Student: What is the starting design, and how does it sit on its target?

Tutor: It is a nanobody modelled against a RelE/ParE family toxin from a type II toxin-antitoxin system of Alphaproteobacteria. Every structure and binding effect here is predicted by computation, not measured.

Student: Here are the sequences, each numbered sequentially rather than by an antibody scheme.

Target: MKVRFSRQARADLAEITAVISRDNPRRAETYTDELEAACTGLSDTPEAFQVFRRRNGQEIRRRPYGNYVILYRINGRHVDILRIIHGARNYQRLFPPPA

Starting nanobody: QVQLVESGGGLVQAGGSLRLSCAASRSLSSDTSIGWYRQAPGKQRELVADIDDDGGTEYADSVKGRFTIARDNAKNTAYLQMNSLKPEDTAVYYCNAYNTTRYGPDLWGQGTQVTVSS

Tutor: The site is rich in positive charge. On a target strand, K2 forms salt bridges with binder D31 and D53, and R4 with D52, D53 and D54. On a target helix, R7 pairs with binder D50, hydrogen bonds to Y37, N96 and Y98, and rests against L47. Target R10 pairs with D106 in CDR3, while binder T100 hydrogen bonds to target F5, backbone to backbone.

Student: Taking this as the parent, what about S to G at position 33 with G to S at position 35?

Tutor: The mutant ranks lower. Both CDR1 positions only graze target R7 in the parent, and the mutant has no reliable pose, so contacts don't explain the drop.

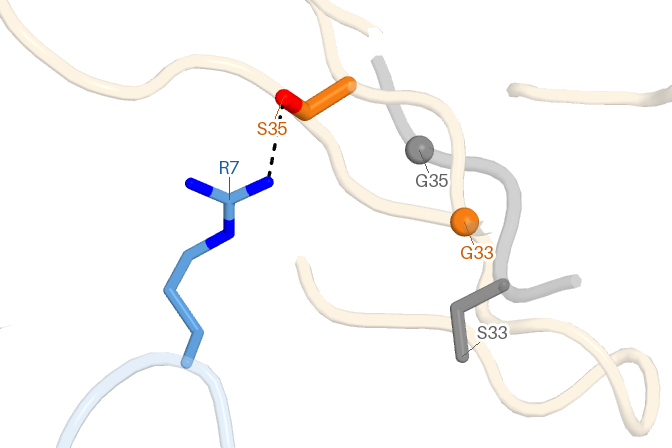
The replacements S to G at position 33 and G to S at position 35 beside target R7, with old side chains gray, new ones orange and target residues blue. Each close-up shows one of several predicted models, with close polar atoms joined by dashes; the text counts only contacts that most of the models share.

Student: And D to Y at position 53 with Y to F at position 98?

Tutor: That is expected to hurt. Binder D53 loses the charge that pairs with target K2 and R4, and Y98 in CDR3, which bonds to the R7 backbone, loses its hydroxyl. Either could matter, but the new pose is uncertain.

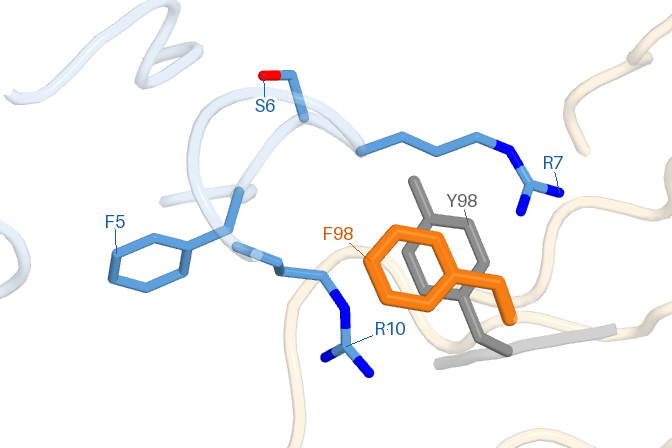
Y to F at position 98, laid onto the parent's pose, with target F5, S6, R7 and R10.

Student: What about G to L at position 35 with T to S at position 101?

Tutor: It ranks below the parent. Leucine adds bulk near target R7, and serine removes a methyl group where CDR3 leans on target K2. Crowding or looser packing is plausible, though no dependable pose confirms either.

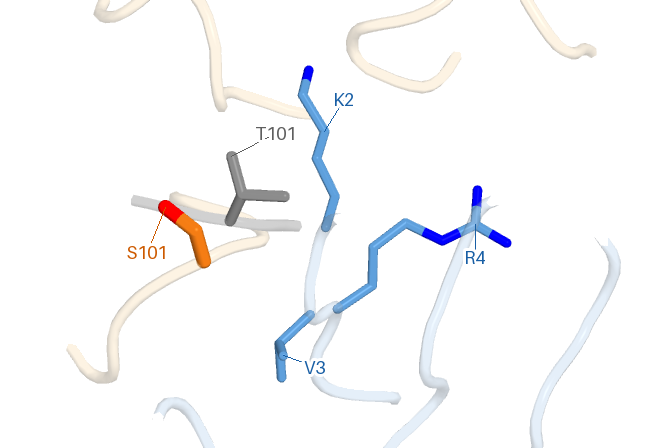
T to S at position 101, with target K2, V3 and R4.

Student: N to S at position 96 with T to V at position 101?

Tutor: These replacements are expected to hurt. Serine may be too short for the hydrogen bond binder N96 makes to target R7, and valine keeps threonine's shape beside K2 but lacks its hydroxyl. The mutant's placement is unclear.

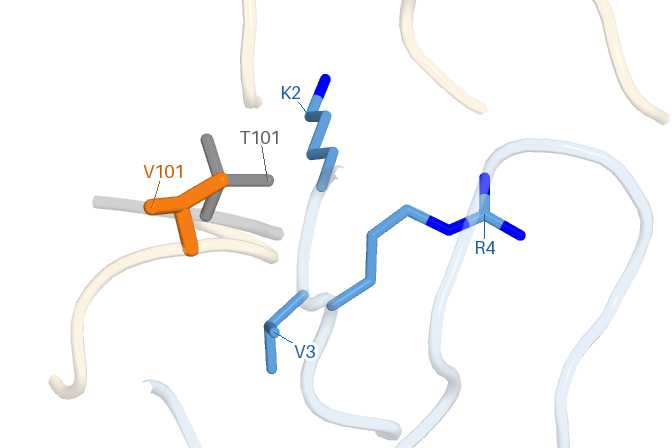
T to V at position 101, with target K2, V3 and R4.

Student: G to D at position 55 with D to Q at position 106?

Tutor: This mutant ranks higher and becomes the parent. Position 55 in CDR2 has no lasting target contact either way. Q106 gives up the salt bridge to target R10 and only brushes R7 and R10, while binder Y98 loses its bond to the R7 backbone. However, binder R102 gains a backbone hydrogen bond to R10, and Y103 settles against target R10 and L13. Releasing the charge pair may let CDR3 fit the helix better, though D55 could also contribute.

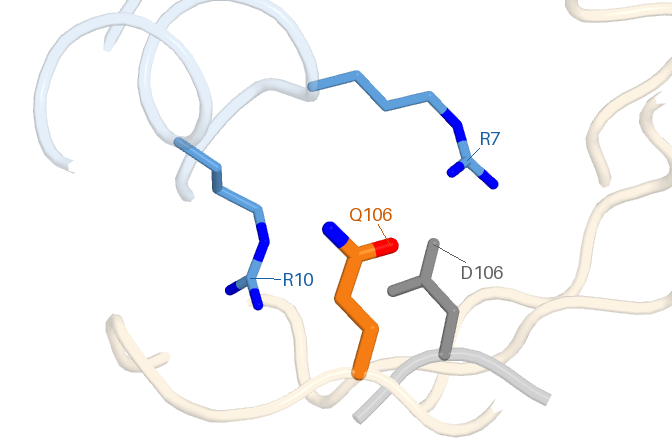
D to Q at position 106, with target R7 and R10.

Student: D to H at position 50 with T to V at position 100?

Tutor: The pair is expected to help, and both carry forward. H50 in CDR2 still lies against target R7 but forms no salt bridge; binder E58 supplies one instead. V100 keeps the packing on target R4 and the backbone bond to F5, and its nonpolar branch may suit the arginine's hydrocarbon stem. Binder Y37, D52 and D54 lose links to target R7, R4 and R77 respectively, so the contacts don't readily explain the gain.

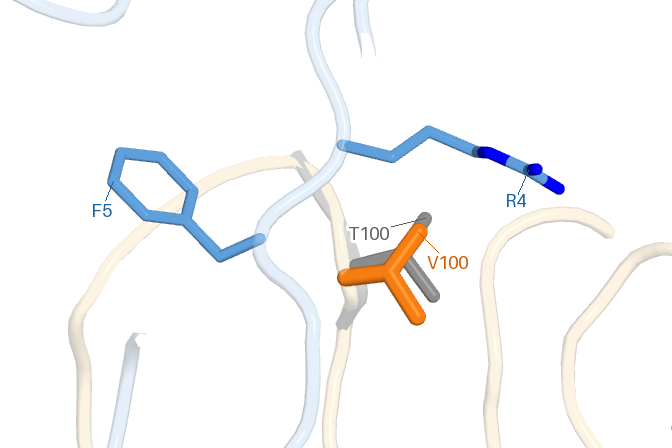
T to V at position 100, with target R4 and F5.

Student: G to F at position 56 with Y to L at position 98?

Tutor: It ranks much lower. Binder G56 in CDR2 has no regular target contact, whereas Y98 rests on target R10. An aromatic ring offers arginine a flat face that leucine lacks, which may matter, but no trustworthy pose emerges.

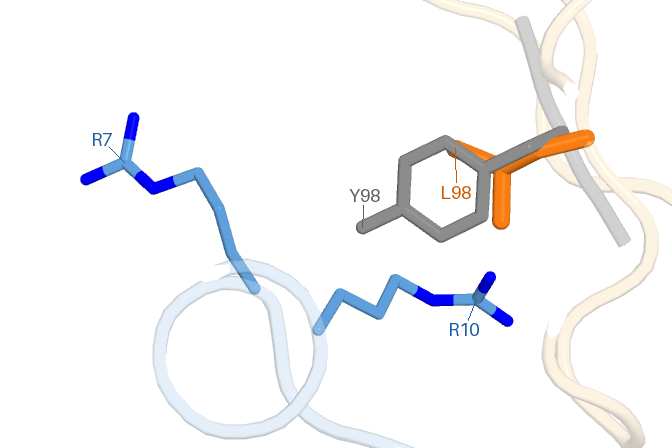
Y to L at position 98, with target R7 and R10.

Student: R to Y at position 102 with Y to N at position 103?

Tutor: That is expected to hurt badly. In the parent, binder R102 bonds through its backbone to target R10, and Y103 nestles among target R10, L13, T32 and E36. Asparagine is probably too small and polar to fill that space, although the pose is unresolved and both residues change together.

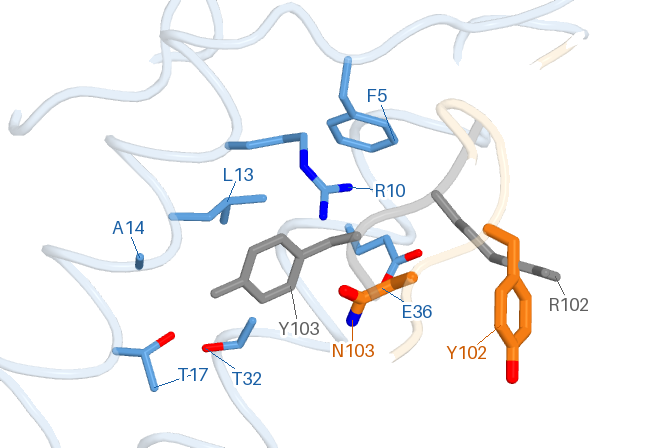
R to Y at position 102 and Y to N at position 103, laid onto the parent's pose, with target F5, R10, L13, A14, T17, T32 and E36.

Student: Y to L at position 98 with T to S at position 101?

Tutor: The mutant ranks far lower. It removes the ring against target R10 and trims the side chain against K2, possibly loosening CDR3 on both helix and strand. Its new contacts can't be read with confidence.

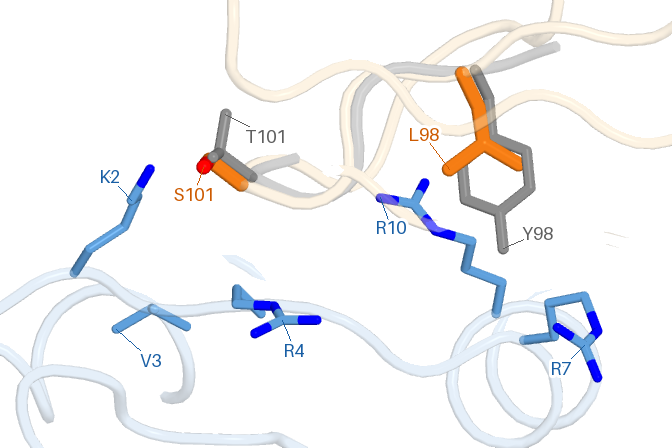
Y to L at position 98 and T to S at position 101, with target K2, V3, R4, R7 and R10.

Student: Y to G at position 98 with T to K at position 101?

Tutor: These are expected to hurt greatly. Glycine leaves no side chain to meet target R10, and lysine brings positive charge beside target K2. Lost packing and repulsion are reasonable guesses, given no settled pose.

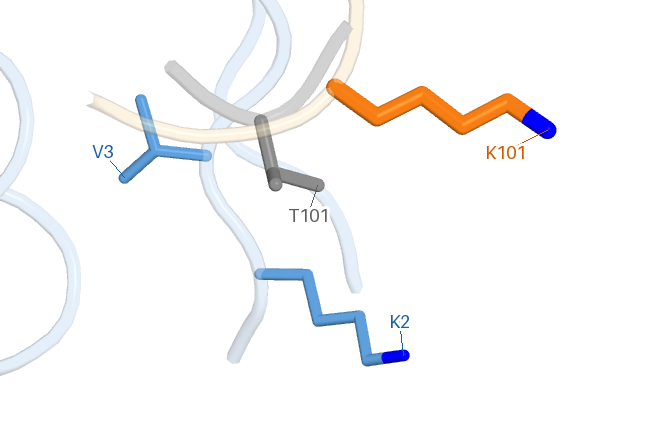
T to K at position 101, with target K2 and V3.

Student: H to D at position 50 with G to F at position 56?

Tutor: This ranks higher, giving a new parent. Restored D50 takes the salt bridge to target R7 back from binder E58. Binder Y37 and N96 hydrogen bond to R7 again, and D52 regains target R4. F56 makes no consistent target contact, so the recovered polar network is a plausible cause, though neither replacement is tested alone. It also hints that valine, rather than histidine, drove the earlier gain, and that leucine caused the drop when paired with F56.

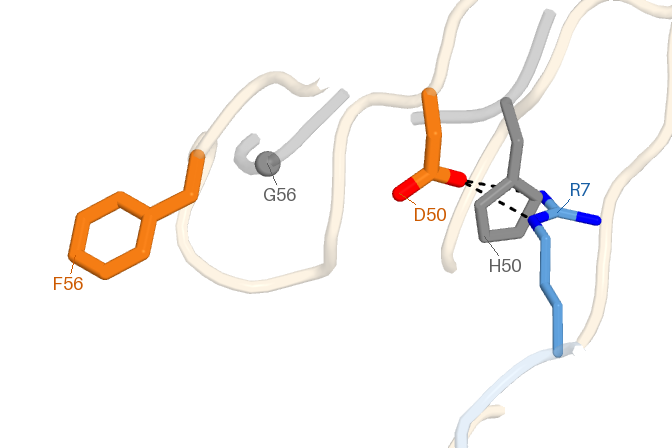
H to D at position 50 and G to F at position 56, with target R7.

Student: D to L at position 52 with R to K at position 102?

Tutor: It is expected to hurt a great deal. L52 touches target R4 but cannot form a salt bridge, while K102 keeps the backbone bond to R10. The nanobody shifts, with binder D53 losing its pairing to target K2, and D54 its links to R4 and H78. Added contacts from binder D50 and Y98 to R7 apparently don't compensate.

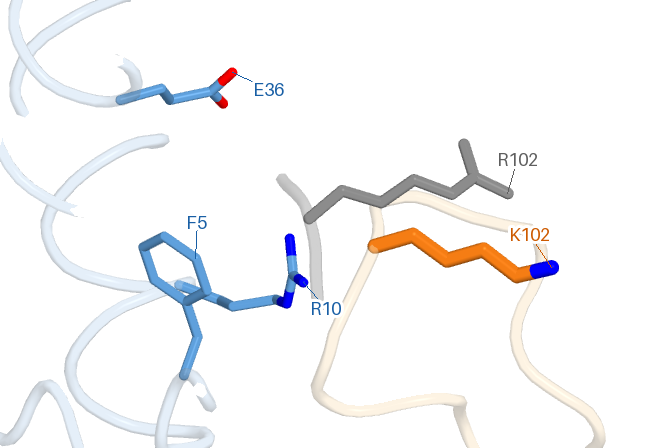
R to K at position 102, with target F5, R10 and E36.

Student: D to L at position 52 with Y to L at position 98?

Tutor: This mutant also ranks far below the parent. L98 still meets target R7 and R10 but lacks the hydrogen bond that Y98 now makes to the F5 backbone. L52 again trades a salt bridge for packing, and the pose moves, bringing binder D55 to target R73 and F56 to R4. The same D53 and D54 links vanish, suggesting that D52 holds this acidic loop in place.

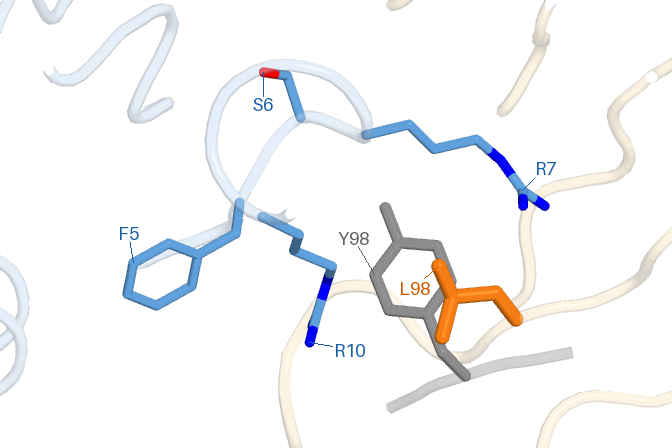
Y to L at position 98, with target F5, S6, R7 and R10.

Student: Y to L at position 98 with R to K at position 102?

Tutor: Together they are expected to hurt severely. L98 keeps its packing but loses the bond to target F5. K102 retains its backbone bond to target R10, while another such bond passes from binder G104 to N99. These modest changes only partly explain so large a drop.

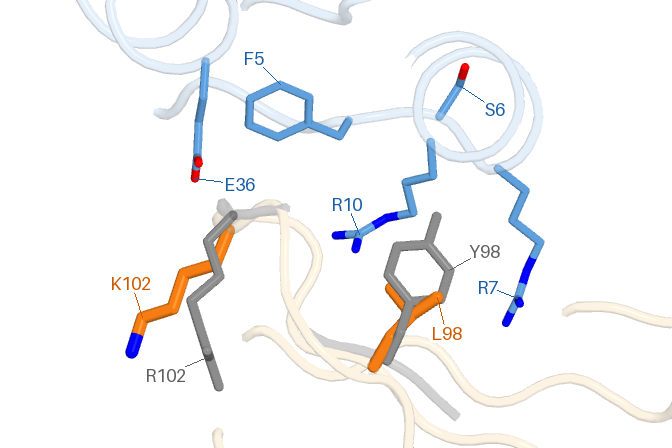
Y to L at position 98 and R to K at position 102, with target F5, S6, R7, R10 and E36.

Student: N to D at position 99 with T to S at position 101?

Tutor: It ranks much lower. Binder N99 only skims target R10, and T101 rests on K2. An acid near arginine sounds attractive, but this mutant has no convincing pose, and the blame can't be divided.

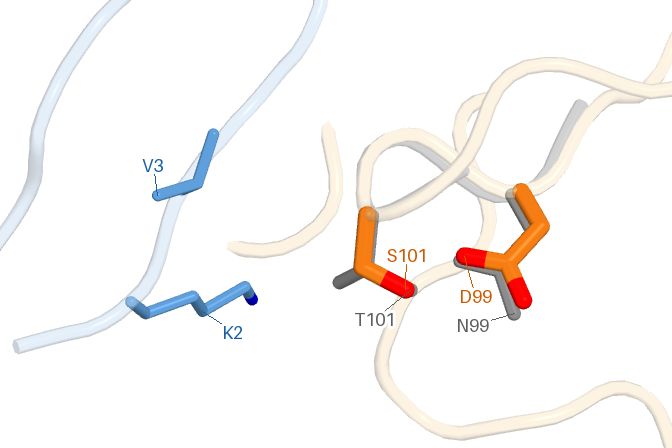
N to D at position 99 and T to S at position 101, with target K2 and V3.

Student: T to S at position 101 with R to K at position 102?

Tutor: Although conservative, these replacements are expected to hurt substantially. The parent's residues engage target K2 and R10, and the mutant cannot be placed reliably. Their exact shapes may support the CDR3 conformation.

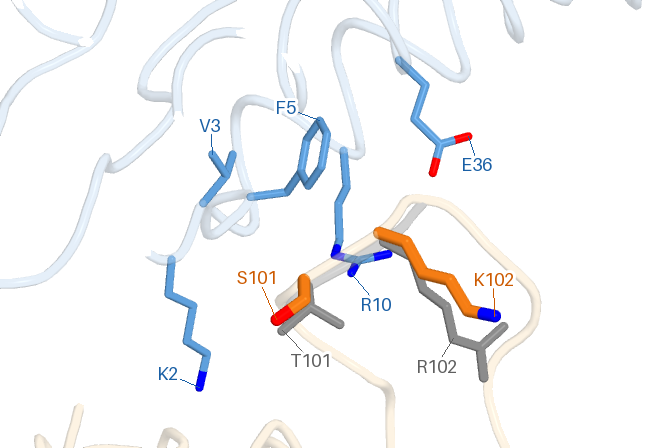
T to S at position 101 and R to K at position 102, with target K2, V3, F5, R10 and E36.

Student: Which design comes out best?

Tutor: The one carrying D55, F56, V100 and Q106, with D50 restored. It ranks far higher than the start, and its predicted interface is moderately confident.

Final nanobody: QVQLVESGGGLVQAGGSLRLSCAASRSLSSDTSIGWYRQAPGKQRELVADIDDDDFTEYADSVKGRFTIARDNAKNTAYLQMNSLKPEDTAVYYCNAYNVTRYGPQLWGQGTQVTVSS

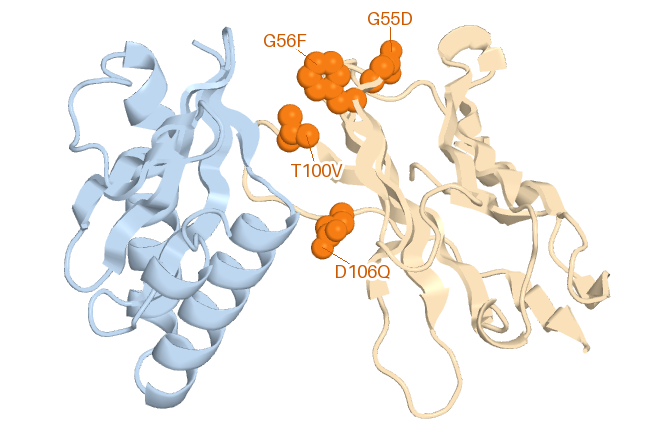
The final complex, with the target pale blue, the binder pale orange and side chains that differ from the start as orange spheres.

Student: What does this target want from a binder?

Tutor: The predictions favor aspartates at binder positions 31, 52, 53 and 54 facing target K2 and R4, and D50 with the hydrogen bonding Y37 and N96 around R7. Along the target strand, they favor the small, branched V100 and T101. At R10, they favor tyrosines at 98 and 103 and backbone bonds from R102 and G104, with a neutral glutamine at 106 in place of a salt bridge.

They argue against removing charge at 52 or 53, replacing either tyrosine, or altering T101 or R102, even conservatively. Since the replacements all come in pairs, these single-position preferences remain inferences.